The target was a DUF3263 domain-containing protein from Rhodococcus.

Target sequence: MTTEDQEFIDFATKWLPFGGGDEYILPQFGVTPYTFYLRLHTLLQSRPTLGLGLTAKRKLAEACAAKLSQRSRRASELV

Starting nanobody (VHH), numbered sequentially along the chain: EVKLVESGGGLVQPGGSLRLSCAASGSVTFKHNVGWYRQTPGKQRDLVADIVLEDYINYGDSVKGRFTISRDNTKNTVYLQMNSLKPEDTAVYYCYGVGDDDNDYWGQGTQVTVSS

Folding the sequences together gives this model.
């Protein structure tokens, strides 16, 4: 597990209880929120994560899926 | 040139079933967001069902329990099985996907009409 992986986990743990902090993702990590949540979800599924119990992992994974689902709904509004 | 192509729409009686298919017609494969939306005239597109991250499935409240979304990654195809159809399901159904090129794609739509 890399330092960047831990930074993704720390950021999500801090902000997802408050609805996310999505506007800070691009400045801090150089990726879109979509890419951020995709990478975070992959990390949660494939790696033991420091300091996270099973419940916390599940909550984060579900929050990632919810954020990724927003893309299609936002796209539907633009048509 | 990449297009999403829907098929399987048509006219069906209330209580009937239809199965919609959606396939990409180019070199783009669907990433982690695929789904179906529907639209009636004068209204915005409403979520029918989507699959996120291969196994997170969402349904619109009005179709839960009656419709089933699935995908076949080997065929780059998304399906919508529609059972117990009602007149209020009448709409144009649009396929949606996010490609591996990180772009949104919409199909041209297929008409589903449920009428006695």
């Amino acid at each position: 597990m890399t330092t960047e992986d831990q930074e993704f986990i720390d950021f999500a743990t801090k902000w997802l209880p408050f609805g996310g902090g999505d506007e800070y993702i691009l400045p801090q990590f150089g990726v879109t929120p979509y890419t951020f949540y995709l990478r975070l979800h992959t990390l949660l599924q494939s790696r033991p994560t420091l300091g996270l119990g099973l419940t916390a992992k599940r909550k984060l994974a579900e929050a990632c899926a919810a954020k990724l689902s927003q893309r299609s709904r936002r796209a539907s509004e633009l048509v | 040139e990449v297009k999403l192509v829907e098929s399987g729409g048509g006219l069906v009686q209330p209580g009937g079933s239809l199965r919609l298919s959606c396939a990409a017609s180019g070199s783009v494969t669907f990433k982690h967001n695929v789904g179906w939306y529907r639209q009636t005239p004068g209204k915005q597109r409403d979520l029918v069902a989507d699959i996120v991250l291969e196994d997170y499935i969402n349904y619109g409240d009005s179709v839960k329990g009656r419709f089933t979304i699935s995908r076949d990654n080997t065929k780059n195809t998304v399906y919508l099985q529609m059972n117990s159809l009602k007149p209020e399901d009448t709409a144009v159904y649009y396929c949606y996907g996010v490609g591996d090129d990180d772009n949104d794609y919409w199909g041209q739509g297929t008409q589903v009409t449920v009428s006695s």

All structures and binding outcomes here are predictions from a modelled interface, not measurements.

The first variant, Y56M in the binder's CDR2, had lower predicted affinity than the starting design. Tyr56 had hydrogen-bonded to target His41 and rested against His41, Glu62 and Ala65. The methionine variant could not be placed reliably, so the loss of the ring and its hydroxyl was only a likely cause. Tyr56 stayed.

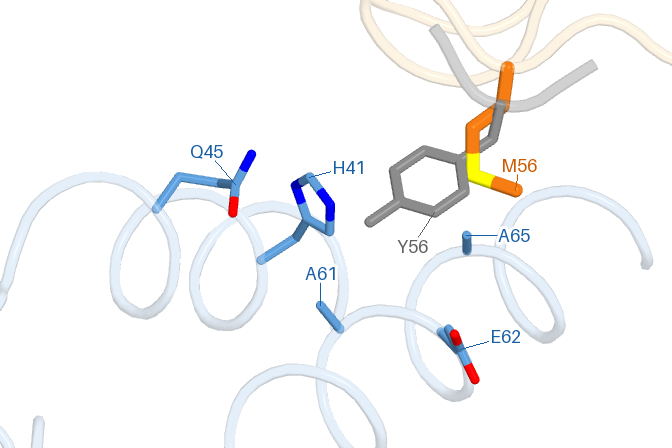
Y56M near target His41, Glu62 and Ala65, with the old side chain in gray, the new one in orange and target residues in blue. The close-ups each come from a single predicted structure, whose polar contacts are dashed; the discussion ignores those that don't recur across predictions.

With Y96Q, at the base of CDR3, predicted affinity was far lower. Tyr96 had lain against target Ser72 and Ala75, and without it the model found no convincing binding mode. Such small residues leave a shallow patch on a helix, which a broad aromatic ring probably covered better than a flexible, polar glutamine.

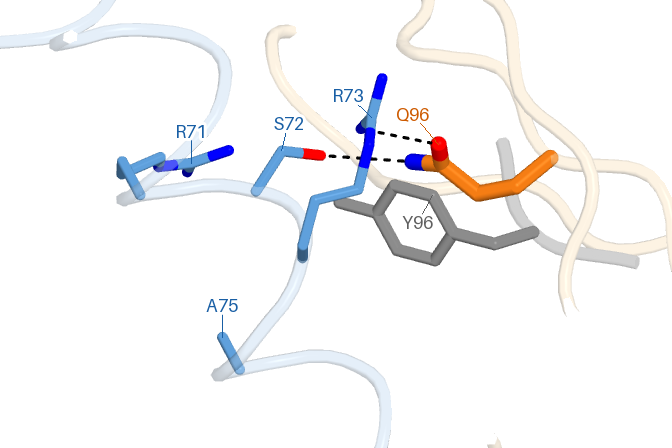
Y96Q beside target Arg71, Ser72, Arg73 and Ala75.

N103L, further along CDR3, left predicted affinity about the same. Asparagine and leucine each only grazed target Arg71, suggesting that the position lay too near the edge of the interface for its polarity to matter. The swap was not kept.

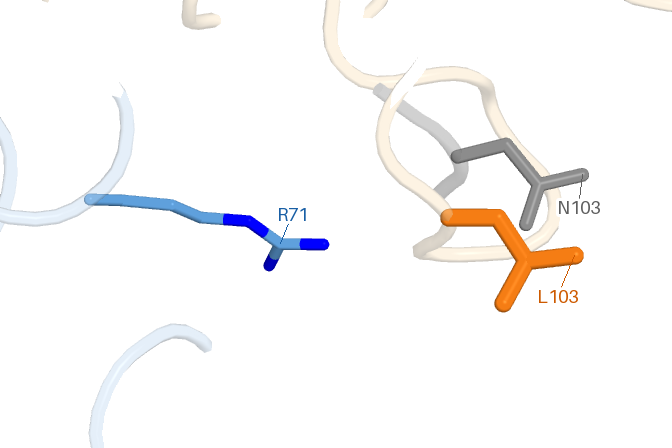
N103L with target Arg71.

The CDR1 swap H32I lowered predicted affinity and was dropped. His32 had leaned on target Leu38, whereas the isoleucine variant had no dependable placement. Isoleucine might seem a natural partner for leucine, but the flat shape of the histidine ring may have mattered more than added hydrophobicity.

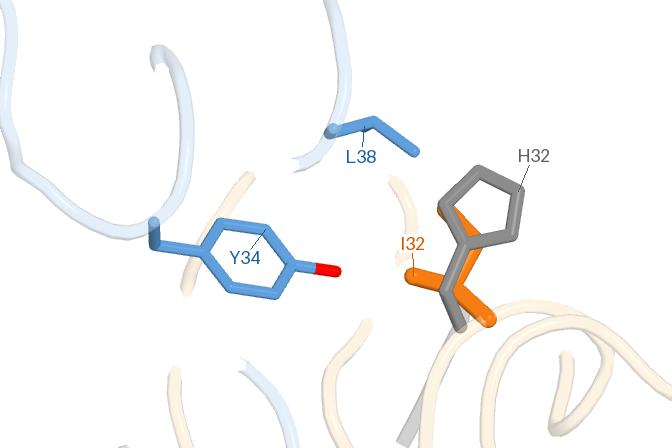
H32I next to target Tyr34 and Leu38.

Predicted affinity was essentially unchanged by L53A in CDR2. Leu53 had touched target His41, Ala65 and Leu68; alanine reached only His41, and the hydrogen bond from binder Tyr56 to that histidine also disappeared. The full reach of leucine thus seemed dispensable. The starting sequence remained the best design so far.

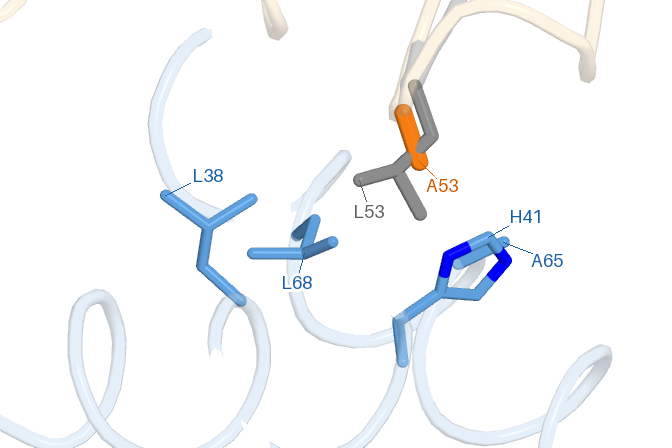
L53A among target Leu38, His41, Ala65 and Leu68.

V34I/N58M, pairing a CDR1 swap with one in CDR2, gave higher predicted affinity and became the best design so far. Binder position 34 made no steady target contact before or after, and position 58 only brushed target Ser69 and Arg73 with either side chain.

The contacts changed elsewhere. Binder Asn33 and Asp50 gained hydrogen bonds to target Ser72, and binder Asp55 gained one to target Gln45. Meanwhile Asp50 lost its bond to target Ser69, and binder Tyr37 lost those to target Ser72 and the Arg73 backbone. The interface may have settled differently, though this variant alone could not show which swap was responsible.

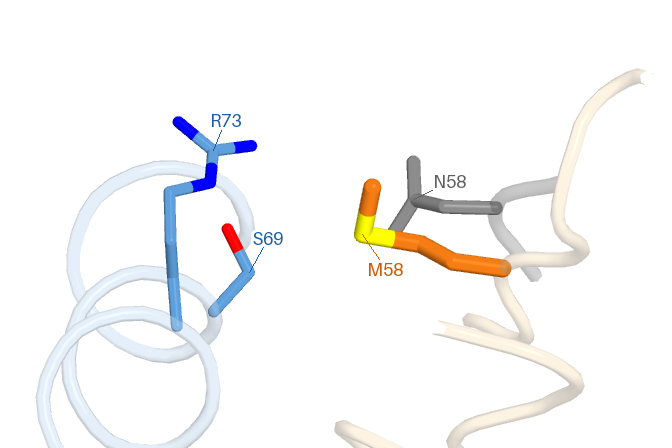
N58M near target Ser69 and Arg73.

Reverting the CDR2 swap with M58N, while keeping binder Ile34, lowered predicted affinity. Asn58 formed a hydrogen bond to target Ser69, binder Tyr37 recovered its lost bonds, and binder Val52 touched target Ala65. However, the bonds from binder Asn33 and Asp50 to target Ser72 vanished, as did that from binder Asp55 to target Gln45. Met58 therefore contributed, probably by favoring this arrangement of its neighbors, and it was retained along with Ile34.

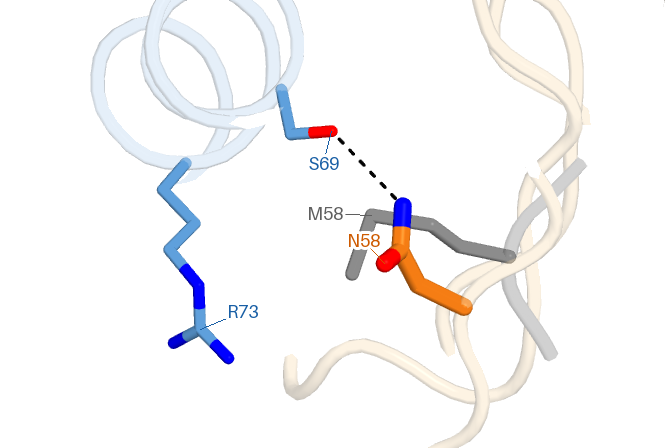
M58N near target Ser69 and Arg73.

V52S in CDR2 sent predicted affinity far lower. Val52 had sat against target Leu68 and Ser69, and the serine variant yielded no trustworthy complex. Serine is both smaller and more polar than valine, and either property could have spoiled the fit against the leucine.

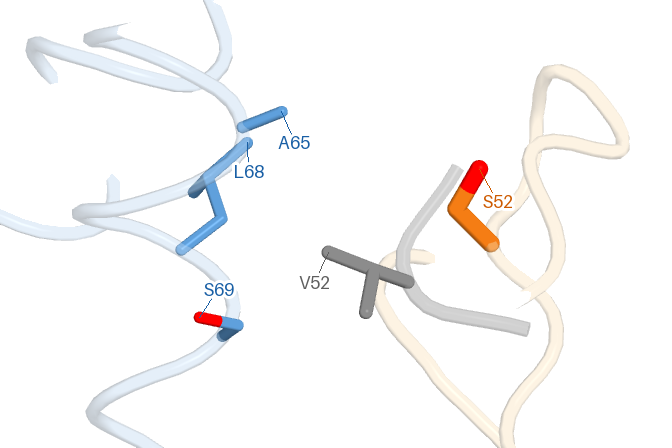
V52S laid onto the earlier design's pose, with target Ala65, Leu68 and Ser69.

At the same position, V52A also gave far lower predicted affinity than the best design so far. Again the binding mode was uncertain. Since alanine adds no polar group, the shared problem appeared to be the loss of nonpolar bulk against target Leu68 and Ser69. Neither replacement was kept.

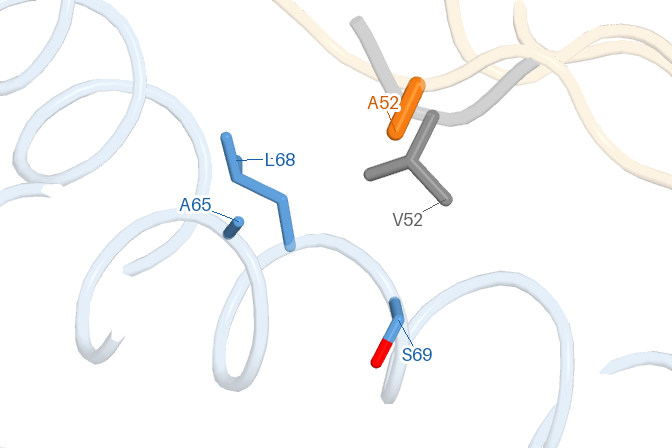
V52A laid onto the earlier design's pose, with target Ala65, Leu68 and Ser69.

Predicted affinity was lower for Y56N in CDR2. In this background Tyr56 packed only against target Ala65, and asparagine preserved that contact, so the contacts did not explain the drop. Together with the methionine result, it suggested a preference for the large aromatic ring, which was retained.

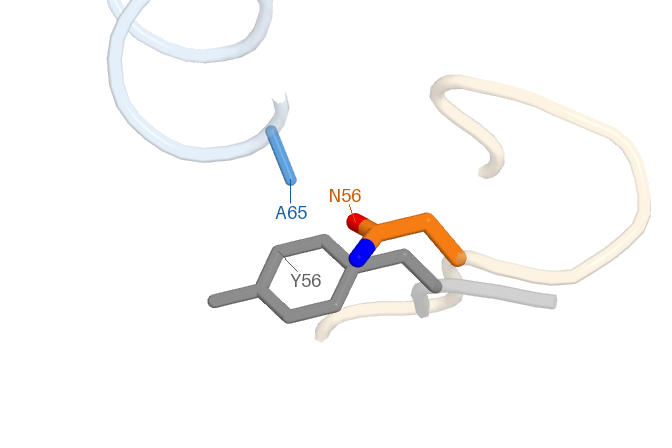
Y56N beside target Ala65.

The CDR1 variant N33V came out far lower in predicted affinity. Asn33 had hydrogen-bonded to target Tyr34, Ser72 and the backbone of Leu68, while also lying against Tyr34. With valine, no reliable pose emerged. An asparagine amide can both donate and accept hydrogen bonds, and a hydrocarbon of similar size presumably left those target groups without a partner.

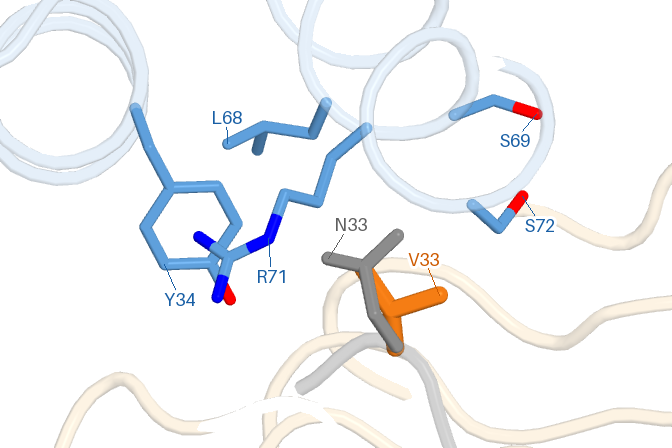
N33V among target Tyr34, Leu68 and Ser72.

Combining CDR2 and CDR3 swaps in L53I/D104L made predicted affinity far lower. Leu53 had contacted target His41, Ala65 and Leu68, and Asp104 had formed a salt bridge with target Arg71; the variant could not be positioned with any certainty. Removing the negative charge beside the arginine was a plausible cause, but neither swap was tested alone. Both were discarded.

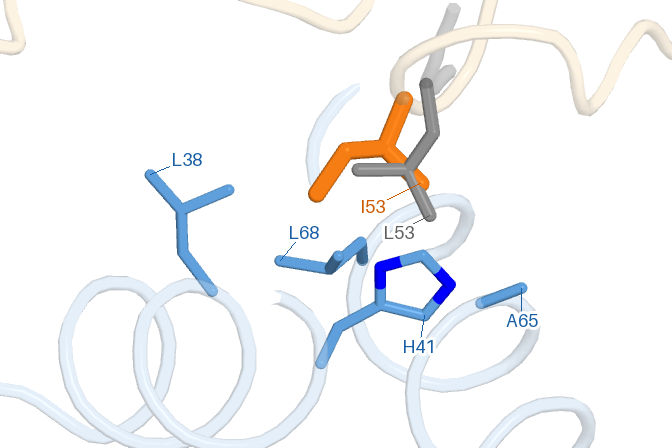
L53I laid onto the earlier design's pose, with target Leu38, His41, Ala65 and Leu68.

L53V, a single swap in CDR2, raised predicted affinity. Valine kept the contact with target His41 and gave up those with Ala65 and Leu68. Binder Asp55 gained a hydrogen bond to His41, while binder Asn33 stopped packing against target Tyr34. Valine may have been short enough to let Asp55 approach the histidine while offering more surface than alanine, which had brought no gain in the starting background. This variant became the best design so far.

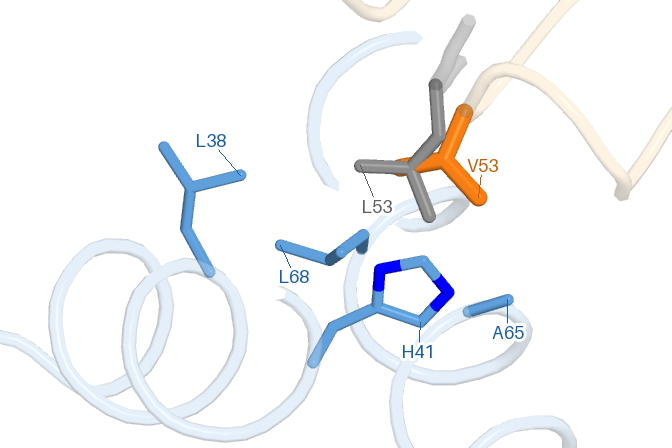
L53V among target Leu38, His41, Ala65 and Leu68.

With D50N in CDR2, predicted affinity held about level. Asparagine made the same hydrogen bond to target Ser72 as aspartate, which suggested that the negative charge was not needed for this contact. Asp50 was left in place.

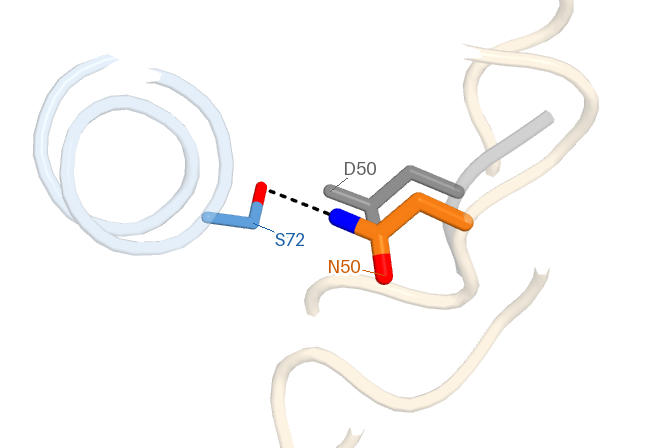
D50N beside target Ser72.

Predicted affinity rose with V52I in CDR2, and the swap was carried forward. Like valine, isoleucine lay against target Leu68 and Ser69. Binder Asn33 regained its packing against target Tyr34, while binder Tyr37 lost both its packing against target Ser72 and its bond to that residue's backbone. The extra carbon probably filled the space beside Leu68 more fully, consistent with the large losses for serine and alanine.

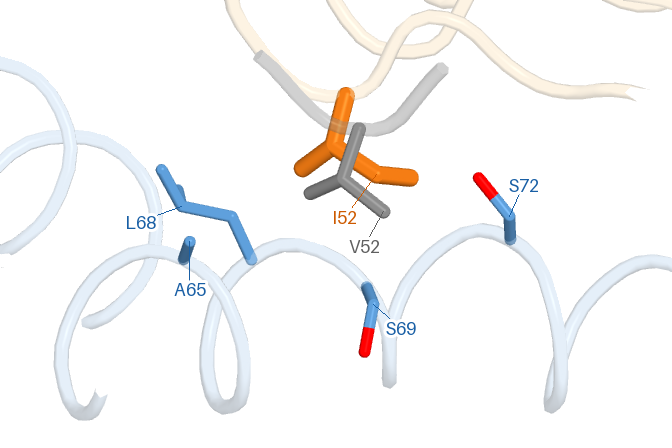
V52I with target Ala65, Leu68, Ser69 and Ser72.

N33L/D50W, spanning CDR1 and CDR2, had far lower predicted affinity than the best design so far. Both original side chains had hydrogen-bonded to target Ser72, and Asn33 also to target Tyr34 and the Leu68 backbone. The model did not settle on a credible complex. Leucine could not replace those bonds and tryptophan may have crowded the site, but their effects could not be separated.

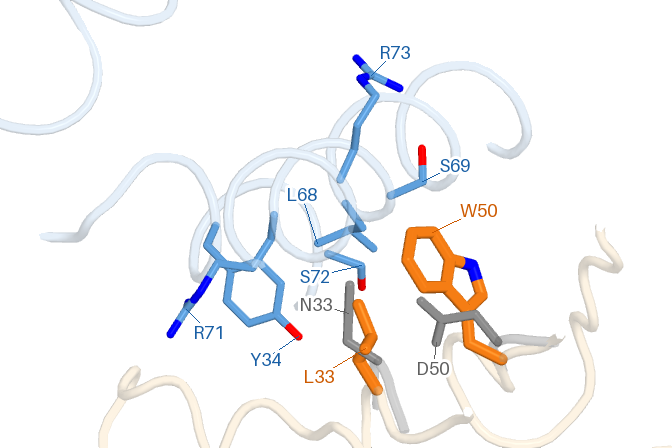
N33L/D50W laid onto the earlier design's pose, near target Tyr34, Leu68, Ser69 and Ser72.

For N33I/N103Y, in CDR1 and CDR3, predicted affinity was again far lower. Ile33 nestled against target Tyr34, Leu68 and Arg71 but made none of asparagine's hydrogen bonds, and Tyr103, like Asn103, only skimmed Arg71. Binder Tyr37 regained packing and hydrogen bonds with target Ser72, while binder Asp55 lost its bond to target His41. The earlier single swaps at these positions made the loss of Asn33 the likelier cause, although this pair did not isolate it. Neither swap was kept.

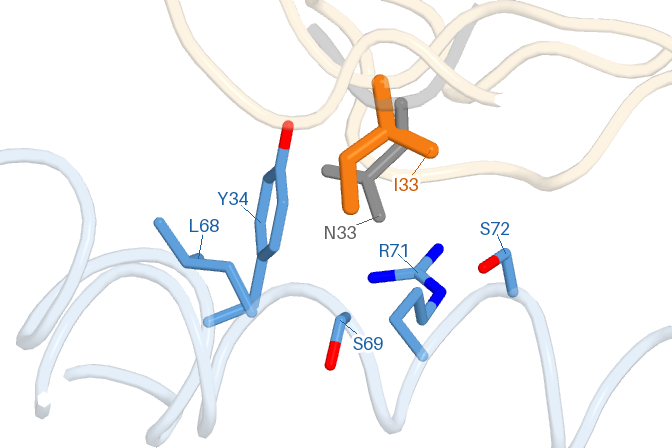
N33I among target Tyr34, Leu68, Arg71 and Ser72.

The best design overall was V34I/V52I/L53V/N58M. Its predicted affinity was far higher than that of the starting nanobody, and its interface was modelled with confidence.

Final sequence: EVKLVESGGGLVQPGGSLRLSCAASGSVTFKHNIGWYRQTPGKQRDLVADIIVEDYIMYGDSVKGRFTISRDNTKNTVYLQMNSLKPEDTAVYYCYGVGDDDNDYWGQGTQVTVSS

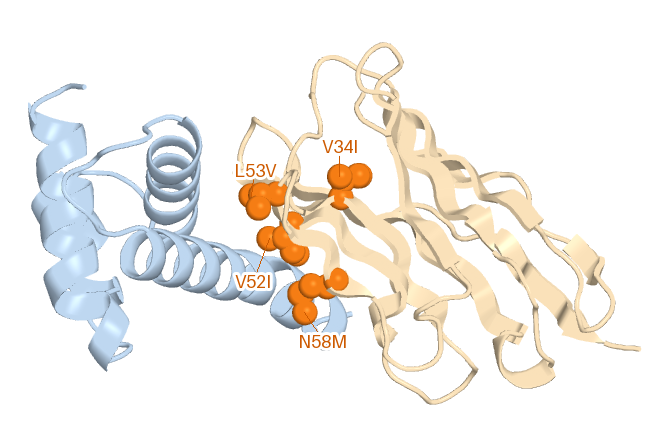
The whole final complex, with the target in pale blue, the binder in pale orange and the side chains changed by V34I/V52I/L53V/N58M as orange spheres.

Taken together, the predictions favored a binder that covered the target helix from Ala65 to Ser76 and also reached target Tyr34, Leu38, His41 and Gln45. At the center they favored hydrogen bonding, with binder Asn33 linking target Tyr34, Ser72 and the Leu68 backbone, and either aspartate or asparagine at binder position 50 meeting Ser72.

In CDR2, the preferred size differed between neighbors. Binder position 52 did best with the nonpolar bulk of isoleucine against target Leu68, whereas position 53 did best with a compact valine on target His41, accompanied by bonds from binder Asp55 to target His41 and Gln45. Methionine was preferred to asparagine at binder position 58 despite making little direct contact. The separate value of binder Ile34 was not established.

Flat rings were favored at binder His32, Tyr56 and Tyr96, against target Leu38, Ala65 and the Ser72 and Ala75 patch, respectively. Binder Asp102 and Asp104 formed salt bridges with target Arg71, and binder Val98 lay against target Tyr34 and Arg71. The framework residues Tyr37, Arg45 and Trp106 together covered target Ala75, Ser76 and Val79. None of these aspartate, valine or framework contacts was probed by a single swap, and binder position 103 offered no gain.

The predictions argued against putting a hydrophobic residue at binder position 33, shrinking position 52 or giving up the rings, and, less certainly, against removing the charge at position 104. They favored keeping the polar center intact and making small adjustments to the nonpolar side chains around it.